A nanobody against a Streptomyces CPCC domain protein

The nanobody covered a surface made of a long loop rich in hydrophobic and aromatic side chains, a neighbouring helix, and an acidic patch where another loop runs into a helix. That surface belongs to a cysteine-rich CPCC domain-containing protein from Streptomyces.

Target sequence: MADLHLICDTCRKPIDGATGYLWVDNSQINAVVKAVAEWNRAHTIPEGEPLAGGRMCSATDLFSYPEAVQWQAHHHACDPSQDASAYSIQADRISTWRELLDWTAHLMEKEWLTHTDWDDVLRGIHGGQSRLVLAATN

Starting nanobody: EVQLVESGGGLVQTGDSLRLSCAASGSISPSNNVAWFRQAPGKQRELVARVAYLGDISYADFAKVRFTISRDTAKQTVYLQMSSLRPEDTAVYYCAVRKRGTEYWGQGTQVTVSS

Computed backbone of the complex, before any changes:
């Protein structure tokens, strides 16, 4: 009984059983943590100014702040990455609401989770976006 | 896909306050970076304020004291509270979201501050 499907980001088709996974790149997480620290260092309001220690950006900055690392869904055959450093969840291990809740609780123990878009994965279930979506009834 | 619609602009006087709203259709979440930009006639679009994932907020120098960005994820809305408005704040104000590497922009709302 499945409540949820993974949709492959490459081929846009459902991932059946153990033929793929939902994953996030650990090396990208490490890179984003480092990039955030550097961005913050460069944009801290100087001593002696209003709101010293807070964050400031240049009026000419655009979306220069690092993005949270995206979770991806792929069939084994469709995965564009050969990087062994990924944190992955097999598709048949996250196909029910109970499994999703259990995985979310487990992931909340990880300090790195906040640097990923896991919350967008959850919110996207009803939005028809790829990765994790509602299964057809029955 | 996200569609953004700004509202709350108008003609006001120096010293007034305004609250701009940006309603999103589609799903946005705290992990998506959101921002307000503005563009005066003949000038380049400039960042006003940003909320990053983790809730980290930053402001352009001209905005850091007078403006406040916030978001309400339950209402799928981003706000810009502007106070002590000046004529140089006259511009079209745009809401923007970066989601999964794509930037989504609203149509803009005009703010005009008279002397």
């Amino acid at each position: 009984m499945a409540d949820l499907h993974l949709i492959c980001d490459t081929c846009r088709k459902p991932i059946d059983g153990a033929t793929g996974y939902l994953w996030v790149d650990n090396s990208q997480i490490n890179a984003v943590v480092k990039a955030v620290a550097e961005w913050n260092r460069a944009h801290t309001i100087p001593e002696g100014e209003p709101l010293a220690g807070g964050r400031m950006c240049s009026a000419t900055d655009l979306f220069s702040y690092p993005e949270a690392v995206q979770w991806q869904a792929h069939h084994h055959a469709c995965d564009p990455s050969q990087d062994a450093s990924a944190y992955s969840i097999q598709a048949d291990r996250i196909s029910t609401w109970r499994e999703l809740l259990d995985w979310t609780a487990h992931l909340m123990e990880k300090e790195w989770l906040t640097h990923t878009d896991w919350d967008d994965v959850l919110r996207g279930i009803h939005g028809g976006q790829s990765r994790l979506v509602l299964a057809a009834t029955n | 896909e996200v569609q953004l619609v700004e509202s709350g602009g108008g003609l006001v006087q120096t010293g007034d306050s305004l609250r701009l709203s940006c309603a999103a259709s589609g799903s946005i979440s705290p992990s998506n970076n959101v921002a307000w930009f503005r563009q005066a006639p003949g000038k380049q679009r400039e960042l006003v304020a940003r909320v990053a994932y983790l809730g980290d907020i930053s402001y352009a120098d001209f905005a850091k004291v007078r403006f406040t960005i916030s978001r309400d994820t339950a209402k799928q809305t981003v706000y810009l509270q502007m106070s002590s408005l000046r004529p140089e704040d006259t511009a079209v104000y745009y809401c923007a979201v970066r989601k999964r590497g794509t930037e989504y922009w609203g149509q803009g709302t005009q703010v005009t501050v008279s002397s």

Numbering runs sequentially along each chain, without an antibody scheme. Nothing was measured: the structures were predicted, and each edit's effect was judged from the computed interface. Each round edited the best design so far, called the template.

Round 1 combined S29D, Y53K and S58K. Binder S29 had rested against target D119, D120 and R123, and binder S58 against target R55. The Y53 ring had lain among target V36, Y65 and A68, hydrogen bonding to H115. The variant underperformed badly in silico, and no reliable pose emerged. Losing the ring or setting like charges together could each have been responsible.

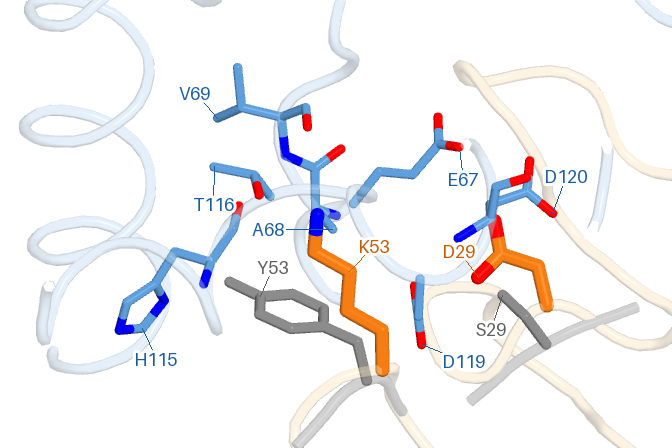
Y53K and S29D, laid onto the template's pose near target E67, H115, D119 and D120, with old side chains gray, new ones orange and target residues blue. Dashes in these pictures mark polar contacts in a single prediction; the text goes by what most predictions agree on, which may be fewer bonds.

Round 2 tried N32R, R50F and R100K. In the template, N32 grazed target D120, R50 lay against target W39 and Y65, and R100 paired with target D9 close to R131. The set was predicted to be harmless but no improvement, and was not kept. R32 formed salt bridges with target D119 and D120, F50 met target L62 and Y65, and the K100 backbone bonded to target E67. These gains may have offset the lost bridge to target D9.

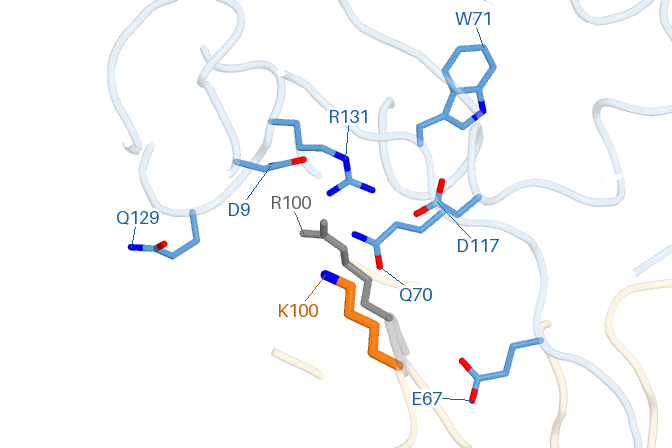
R100K near target D9, E67, Q70 and R131.

In round 3 the edits were S27E, S29T and Y53H. Both serines had sat by target D120 and R123, S27 only loosely, while the tyrosine had bonded to target H115. A far weaker binder was expected, and it could not be placed with confidence. Histidine may have filled the tyrosine's site poorly.

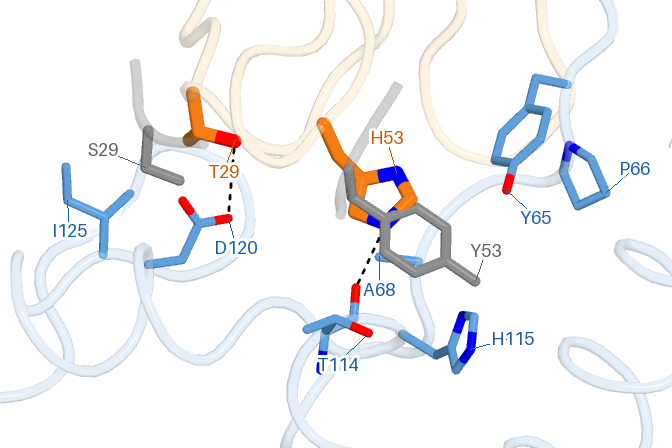
Y53H and S29T with target Y65, H115 and D120.

S29N, S58Y and Y59D followed in round 4. S29 had faced the target's acidic patch, S58 had touched target R55, and Y59 had paired backbone to backbone with target C57. Together they were predicted to be very harmful. The pose was uncertain, so crowding of the target loop by the new tyrosine is only a guess.

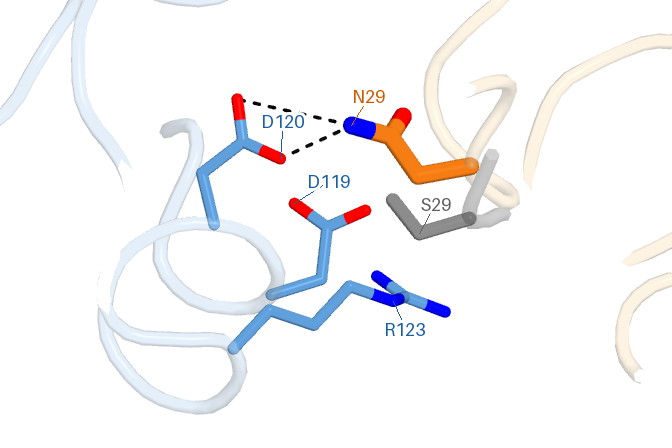
S29N beside target D119, D120 and R123.

Round 5 altered CDR2 with G55D, D56E and S58V. G55 had no consistent partner, whereas D56 and S58 both touched target R55, the aspartate through a salt bridge. This design fell far short of the template in silico and had no dependable pose. Replacing glycine and lengthening the acid may have disturbed the shape of CDR2.

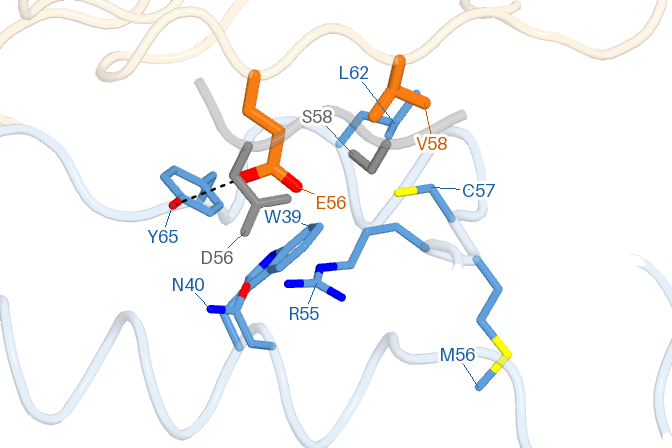
D56E and S58V near target W39, R55 and C57.

Round 6 paired S29K with K99L, at two positions that met target D120, the serine by packing and the lysine by a salt bridge. The result was expected to bind much more weakly, and its placement was unresolved. Moving the positive charge to position 29 apparently did not replace what the original pair supplied.

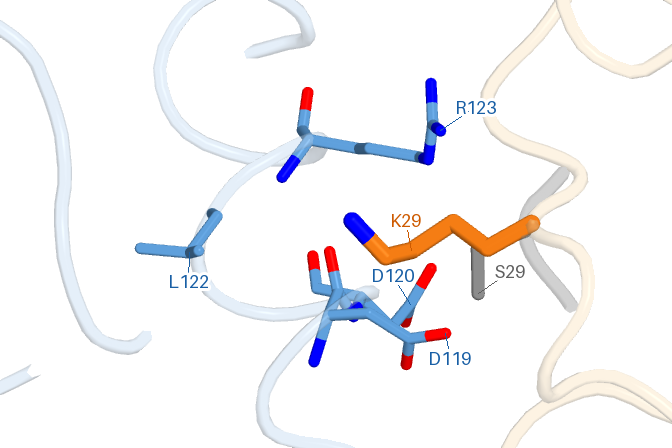
S29K, laid onto the template's pose beside target D119, D120 and R123.

Round 7 made S27T, where the serine brushed target D120, R123 and G124, and D56Y, where the aspartate paired with target R55. The prediction was strongly unfavorable, with no trustworthy pose. A bulky neutral ring probably suited the site beside that arginine less well than a small acid.

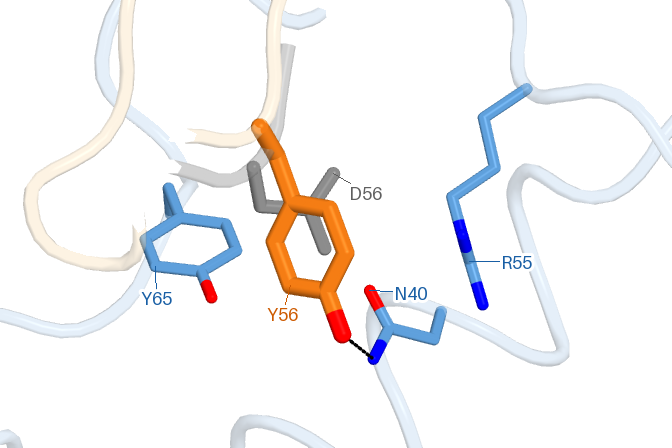
D56Y with target N40, R55 and Y65.

Round 8 brought S31K, R98Q and R100Y. S31 had hydrogen bonded to target D119, R98 to the backbone of target F63, and R100 had bridged to target D9 while lying near R131. The variant outperformed the start in silico and became the template. K31 reached the backbone of target T114 and T116, Q98 stayed against target F63 and E67, and Y100 touched target Q70 while its backbone bonded to E67. Lysine's reach and reduced repulsion from target R131 may both have helped, although binder K99 lost its salt bridge.

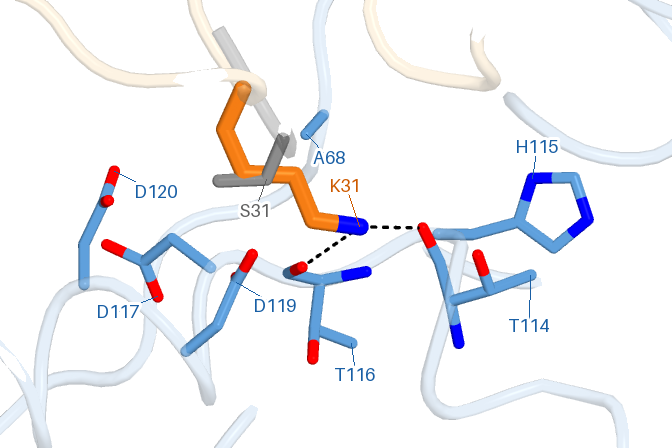
S31K among target T114, T116, D119 and D120.

Round 9 combined two reversions, K31S and Y100R, with D56S. K31 and Y100 held the contacts just described, while D56 now only skimmed target N40, R55 and Y65. A much weaker binder was expected, with no convincing pose. Giving up lysine's bonds to the target backbone is one plausible cause.

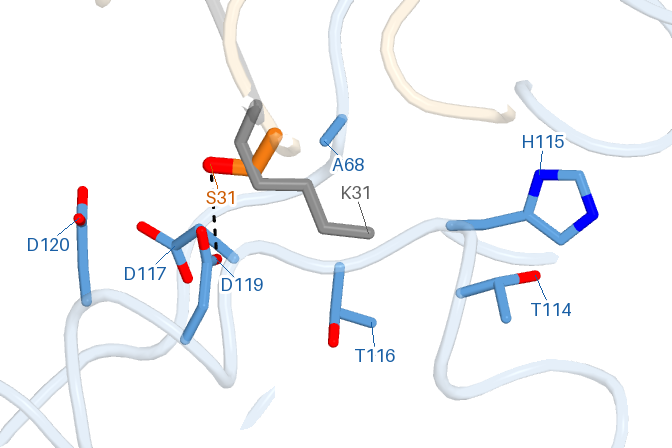
K31S near target T114, T116 and D119.

Y53L, Y59F and A96L made up round 10. Y53 had nestled among target V36, Y65 to A68 and H115, the Y59 backbone had paired with target R55 and C57, and A96 had touched target F63. The edits were predicted to be severely harmful and left the pose in doubt. Leucine cannot make tyrosine's hydrogen bond, and at position 96 it may have crowded target F63.

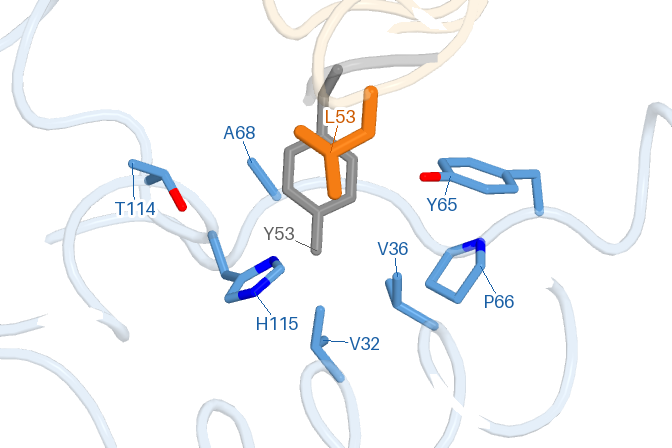
Y53L among target V36, Y65, A68 and H115.

Round 11 introduced S27R, R50F and Y59L. S27 had no lasting contact, R50 touched target Y65 and bonded to the backbone of L62, and Y59 engaged the target through its backbone. This was expected to be a stronger binder and was carried forward. R27 bridged to target D119 and D120, despite nearby R123, and F50 settled against target W39, C57 and Y65. L59 kept the backbone bond to target C57. Charge pairing and aromatic packing were plausible contributors, though R50F had also been part of the neutral round 2.

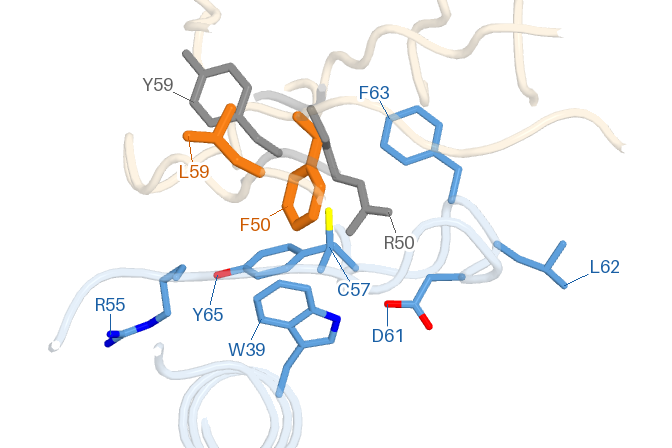
R50F and Y59L with target W39, C57 and Y65.

Round 12 tested N33K and V97L. N33 had touched target F63 and bonded to the backbone of Y65 and P66, while V97 scarcely reached target F63. The pair underperformed in silico. K33 bonded to the backbone of target L62 and Y65, L97 made no stable contact, and binder A35 came away from target F63. The longer lysine probably altered how the target loop was seated.

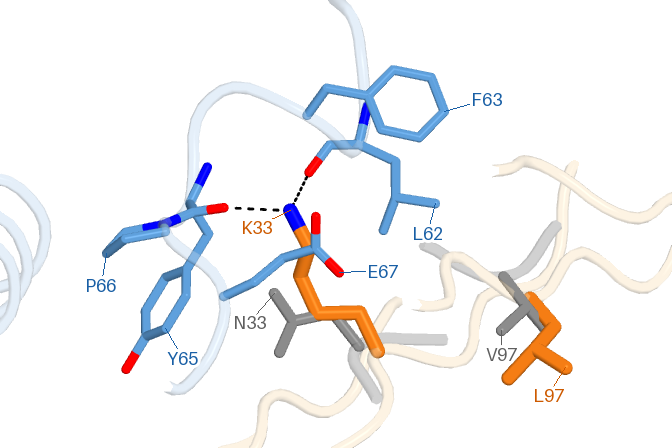
N33K and V97L near target L62, F63, Y65 and P66.

In round 13, A52N changed a residue lying against target Y65, and S58V one lying against target W39, R55 and C57. Predicted to be helpful as a pair, both entered the template. N52 added a hydrogen bond to target Y65, V58 contacted target W39, M56 and C57, and binder D56 regained its bridge to target R55. Valine seemed suited to those nonpolar neighbours, which suggests that the other edits were the trouble in round 5.

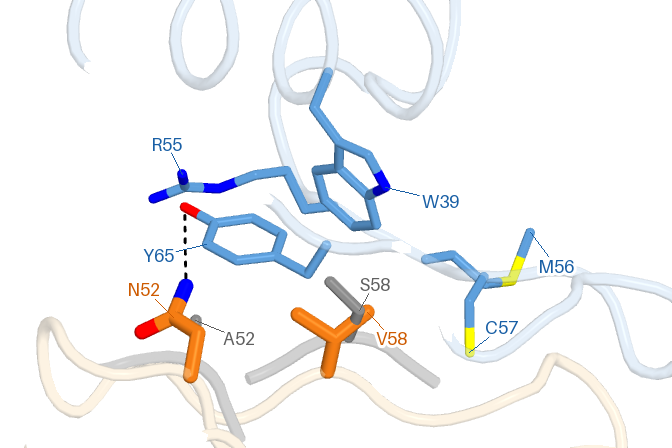
S58V and A52N with target W39, M56, C57 and Y65.

Round 14 combined K31S and F50Y. K31 had bonded to target T114 and touched A68, T116 and D117, while F50 lay on target W39, C57 and Y65. The design underperformed by a wide margin in silico. S31 bonded to target D119 instead, and Y50 retained only target W39. Serine was presumably too short for lysine's site, and the added hydroxyl may have unsettled the aromatic cluster.

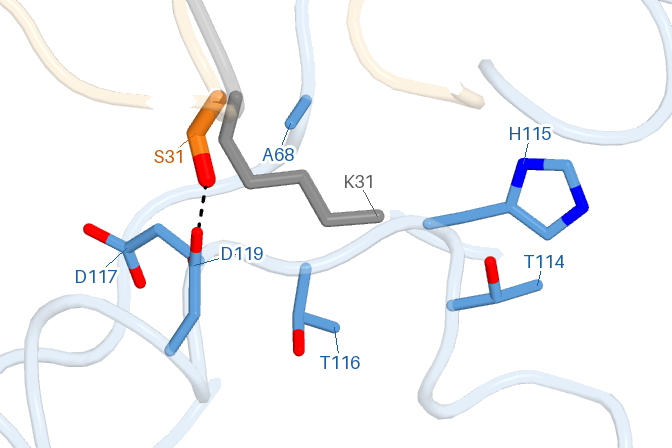
K31S beside target T114, D117 and D119.

Round 15 joined K31S to R27S and V34A. K31 had held target T114, R27 now lay on target I125, and V34 just brushed target F63. A weaker binder was expected. The pose shifted, with S27 meeting target G128, S31 bonding to target D119 and A34 out of contact, while binder A35 and F37 left target F63. The missing lysine was again a likely contributor.

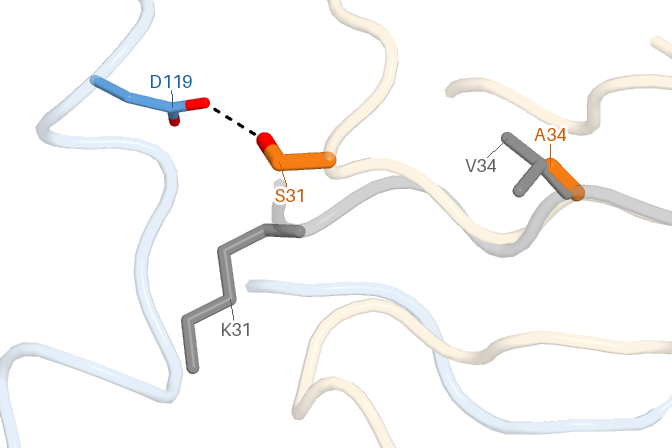
K31S and V34A with target D119, the old binder laid onto the new pose.

Round 16 made S29G, Y53H and D56N. S29 had lightly touched the target's acidic patch, Y53 had filled the site between target V32, V36, Y65 and H115, and D56 had paired with target R55. The combination was predicted to be very harmful. In a shifted pose, H53 bonded to target H115 and the P66 backbone but lost most of the packing, and neither G29 nor N56 held a partner. Hydrogen bonding alone seemed insufficient at position 53.

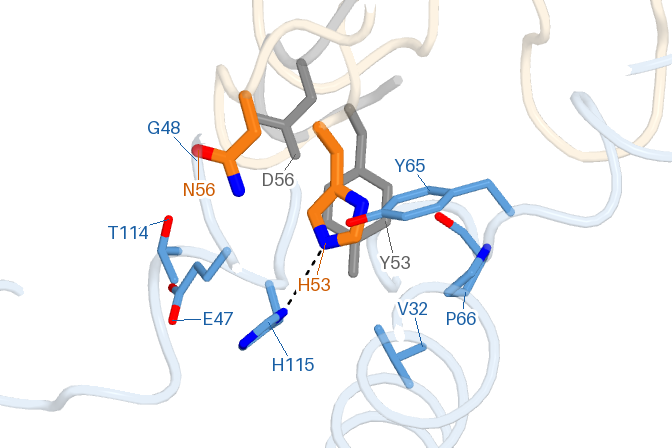
Y53H and D56N near target V32, Y65, P66 and H115.

D56L, L59F and Y100V came in round 17. D56 had bridged to target R55, L59 had bonded to the target C57 backbone, and Y100 had met target E67 and Q70. The variant underperformed in silico. L56 and F59 lost steady contact, and V100 kept only its backbone bond to target E67. A looser hold on the target loop was the likely cost.

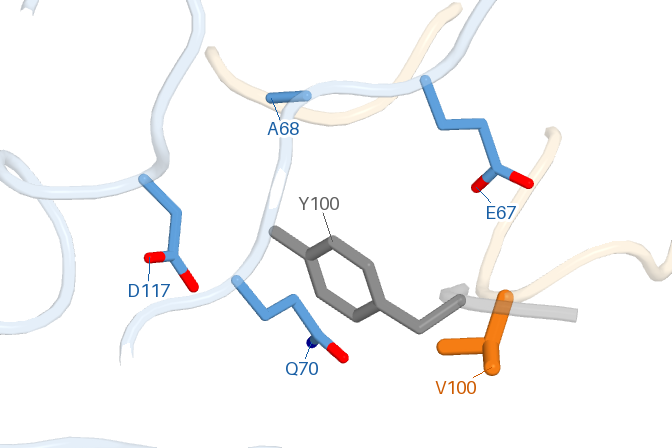
Y100V beside target E67 and Q70.

Round 18 tried N33M, V34R and E103R. N33 had bonded to the backbone of target Y65 and P66, while the other two grazed target F63. The edits were predicted to be harmless, without benefit, so the template stood. M33 lay against target F63 and Y65, R34 found no partner, and R103 touched target F63 and bonded to the L62 backbone. That may have compensated for losing the asparagine's bonds and binder D56's salt bridge.

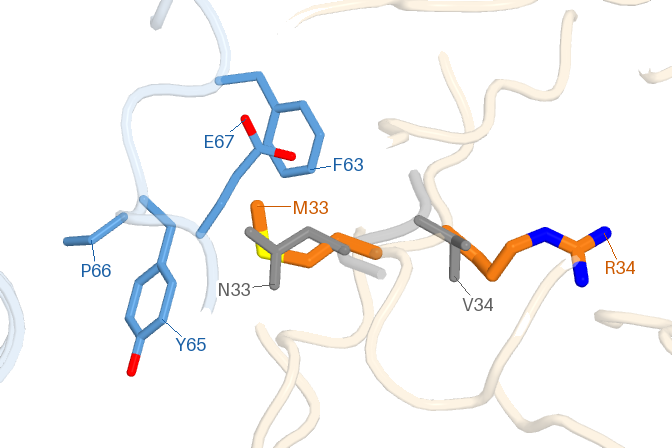
N33M and V34R near target F63, Y65 and P66.

The best design was therefore that of round 13, carrying S27R, S31K, R50F, A52N, S58V, Y59L, R98Q and R100Y. It was expected to be a far stronger binder than the start, and its interface was predicted with confidence.

Final nanobody: EVQLVESGGGLVQTGDSLRLSCAASGRISPKNNVAWFRQAPGKQRELVAFVNYLGDIVLADFAKVRFTISRDTAKQTVYLQMSSLRPEDTAVYYCAVQKYGTEYWGQGTQVTVSS

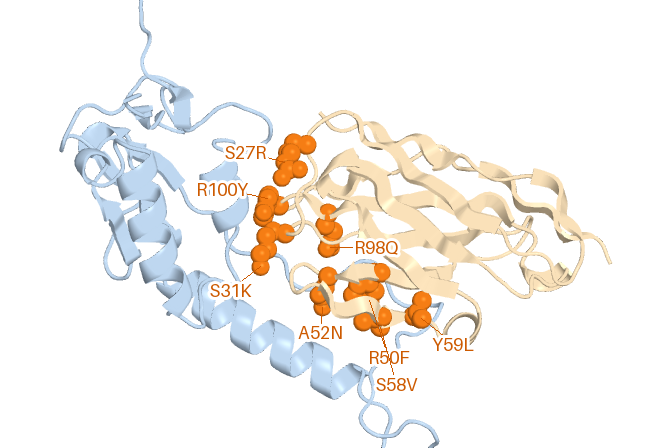
The final complex, with the target pale blue, the binder pale orange and side chains that differ from the start as orange spheres.

The predictions favor a binder that cradles the target's long loop. Binder A35, F37, A96 and Q98 surrounded target F63, nonpolar F50 and V58 covered target W39 and C57, and N33 and N52 supplied hydrogen bonds around target Y65. Backbone bonds from binder positions 47, 59, 100 and 101 secured target A59, C57 and E67. The predictions also favor tyrosine at binder position 53, for both packing and a bond to target H115, a long lysine at 31 to reach target T114, and aspartate at 56 near target R55, although that salt bridge came and went without always costing anything.

They argue against replacing binder Y53 or D56, returning 31 to serine, or putting tyrosine at 50 or lysine at 33, where methionine was tolerated. Every variant that changed binder S29 also fared much worse, which its light final contacts do not explain. Since edits always came in groups, each of these preferences remains an inference from combinations.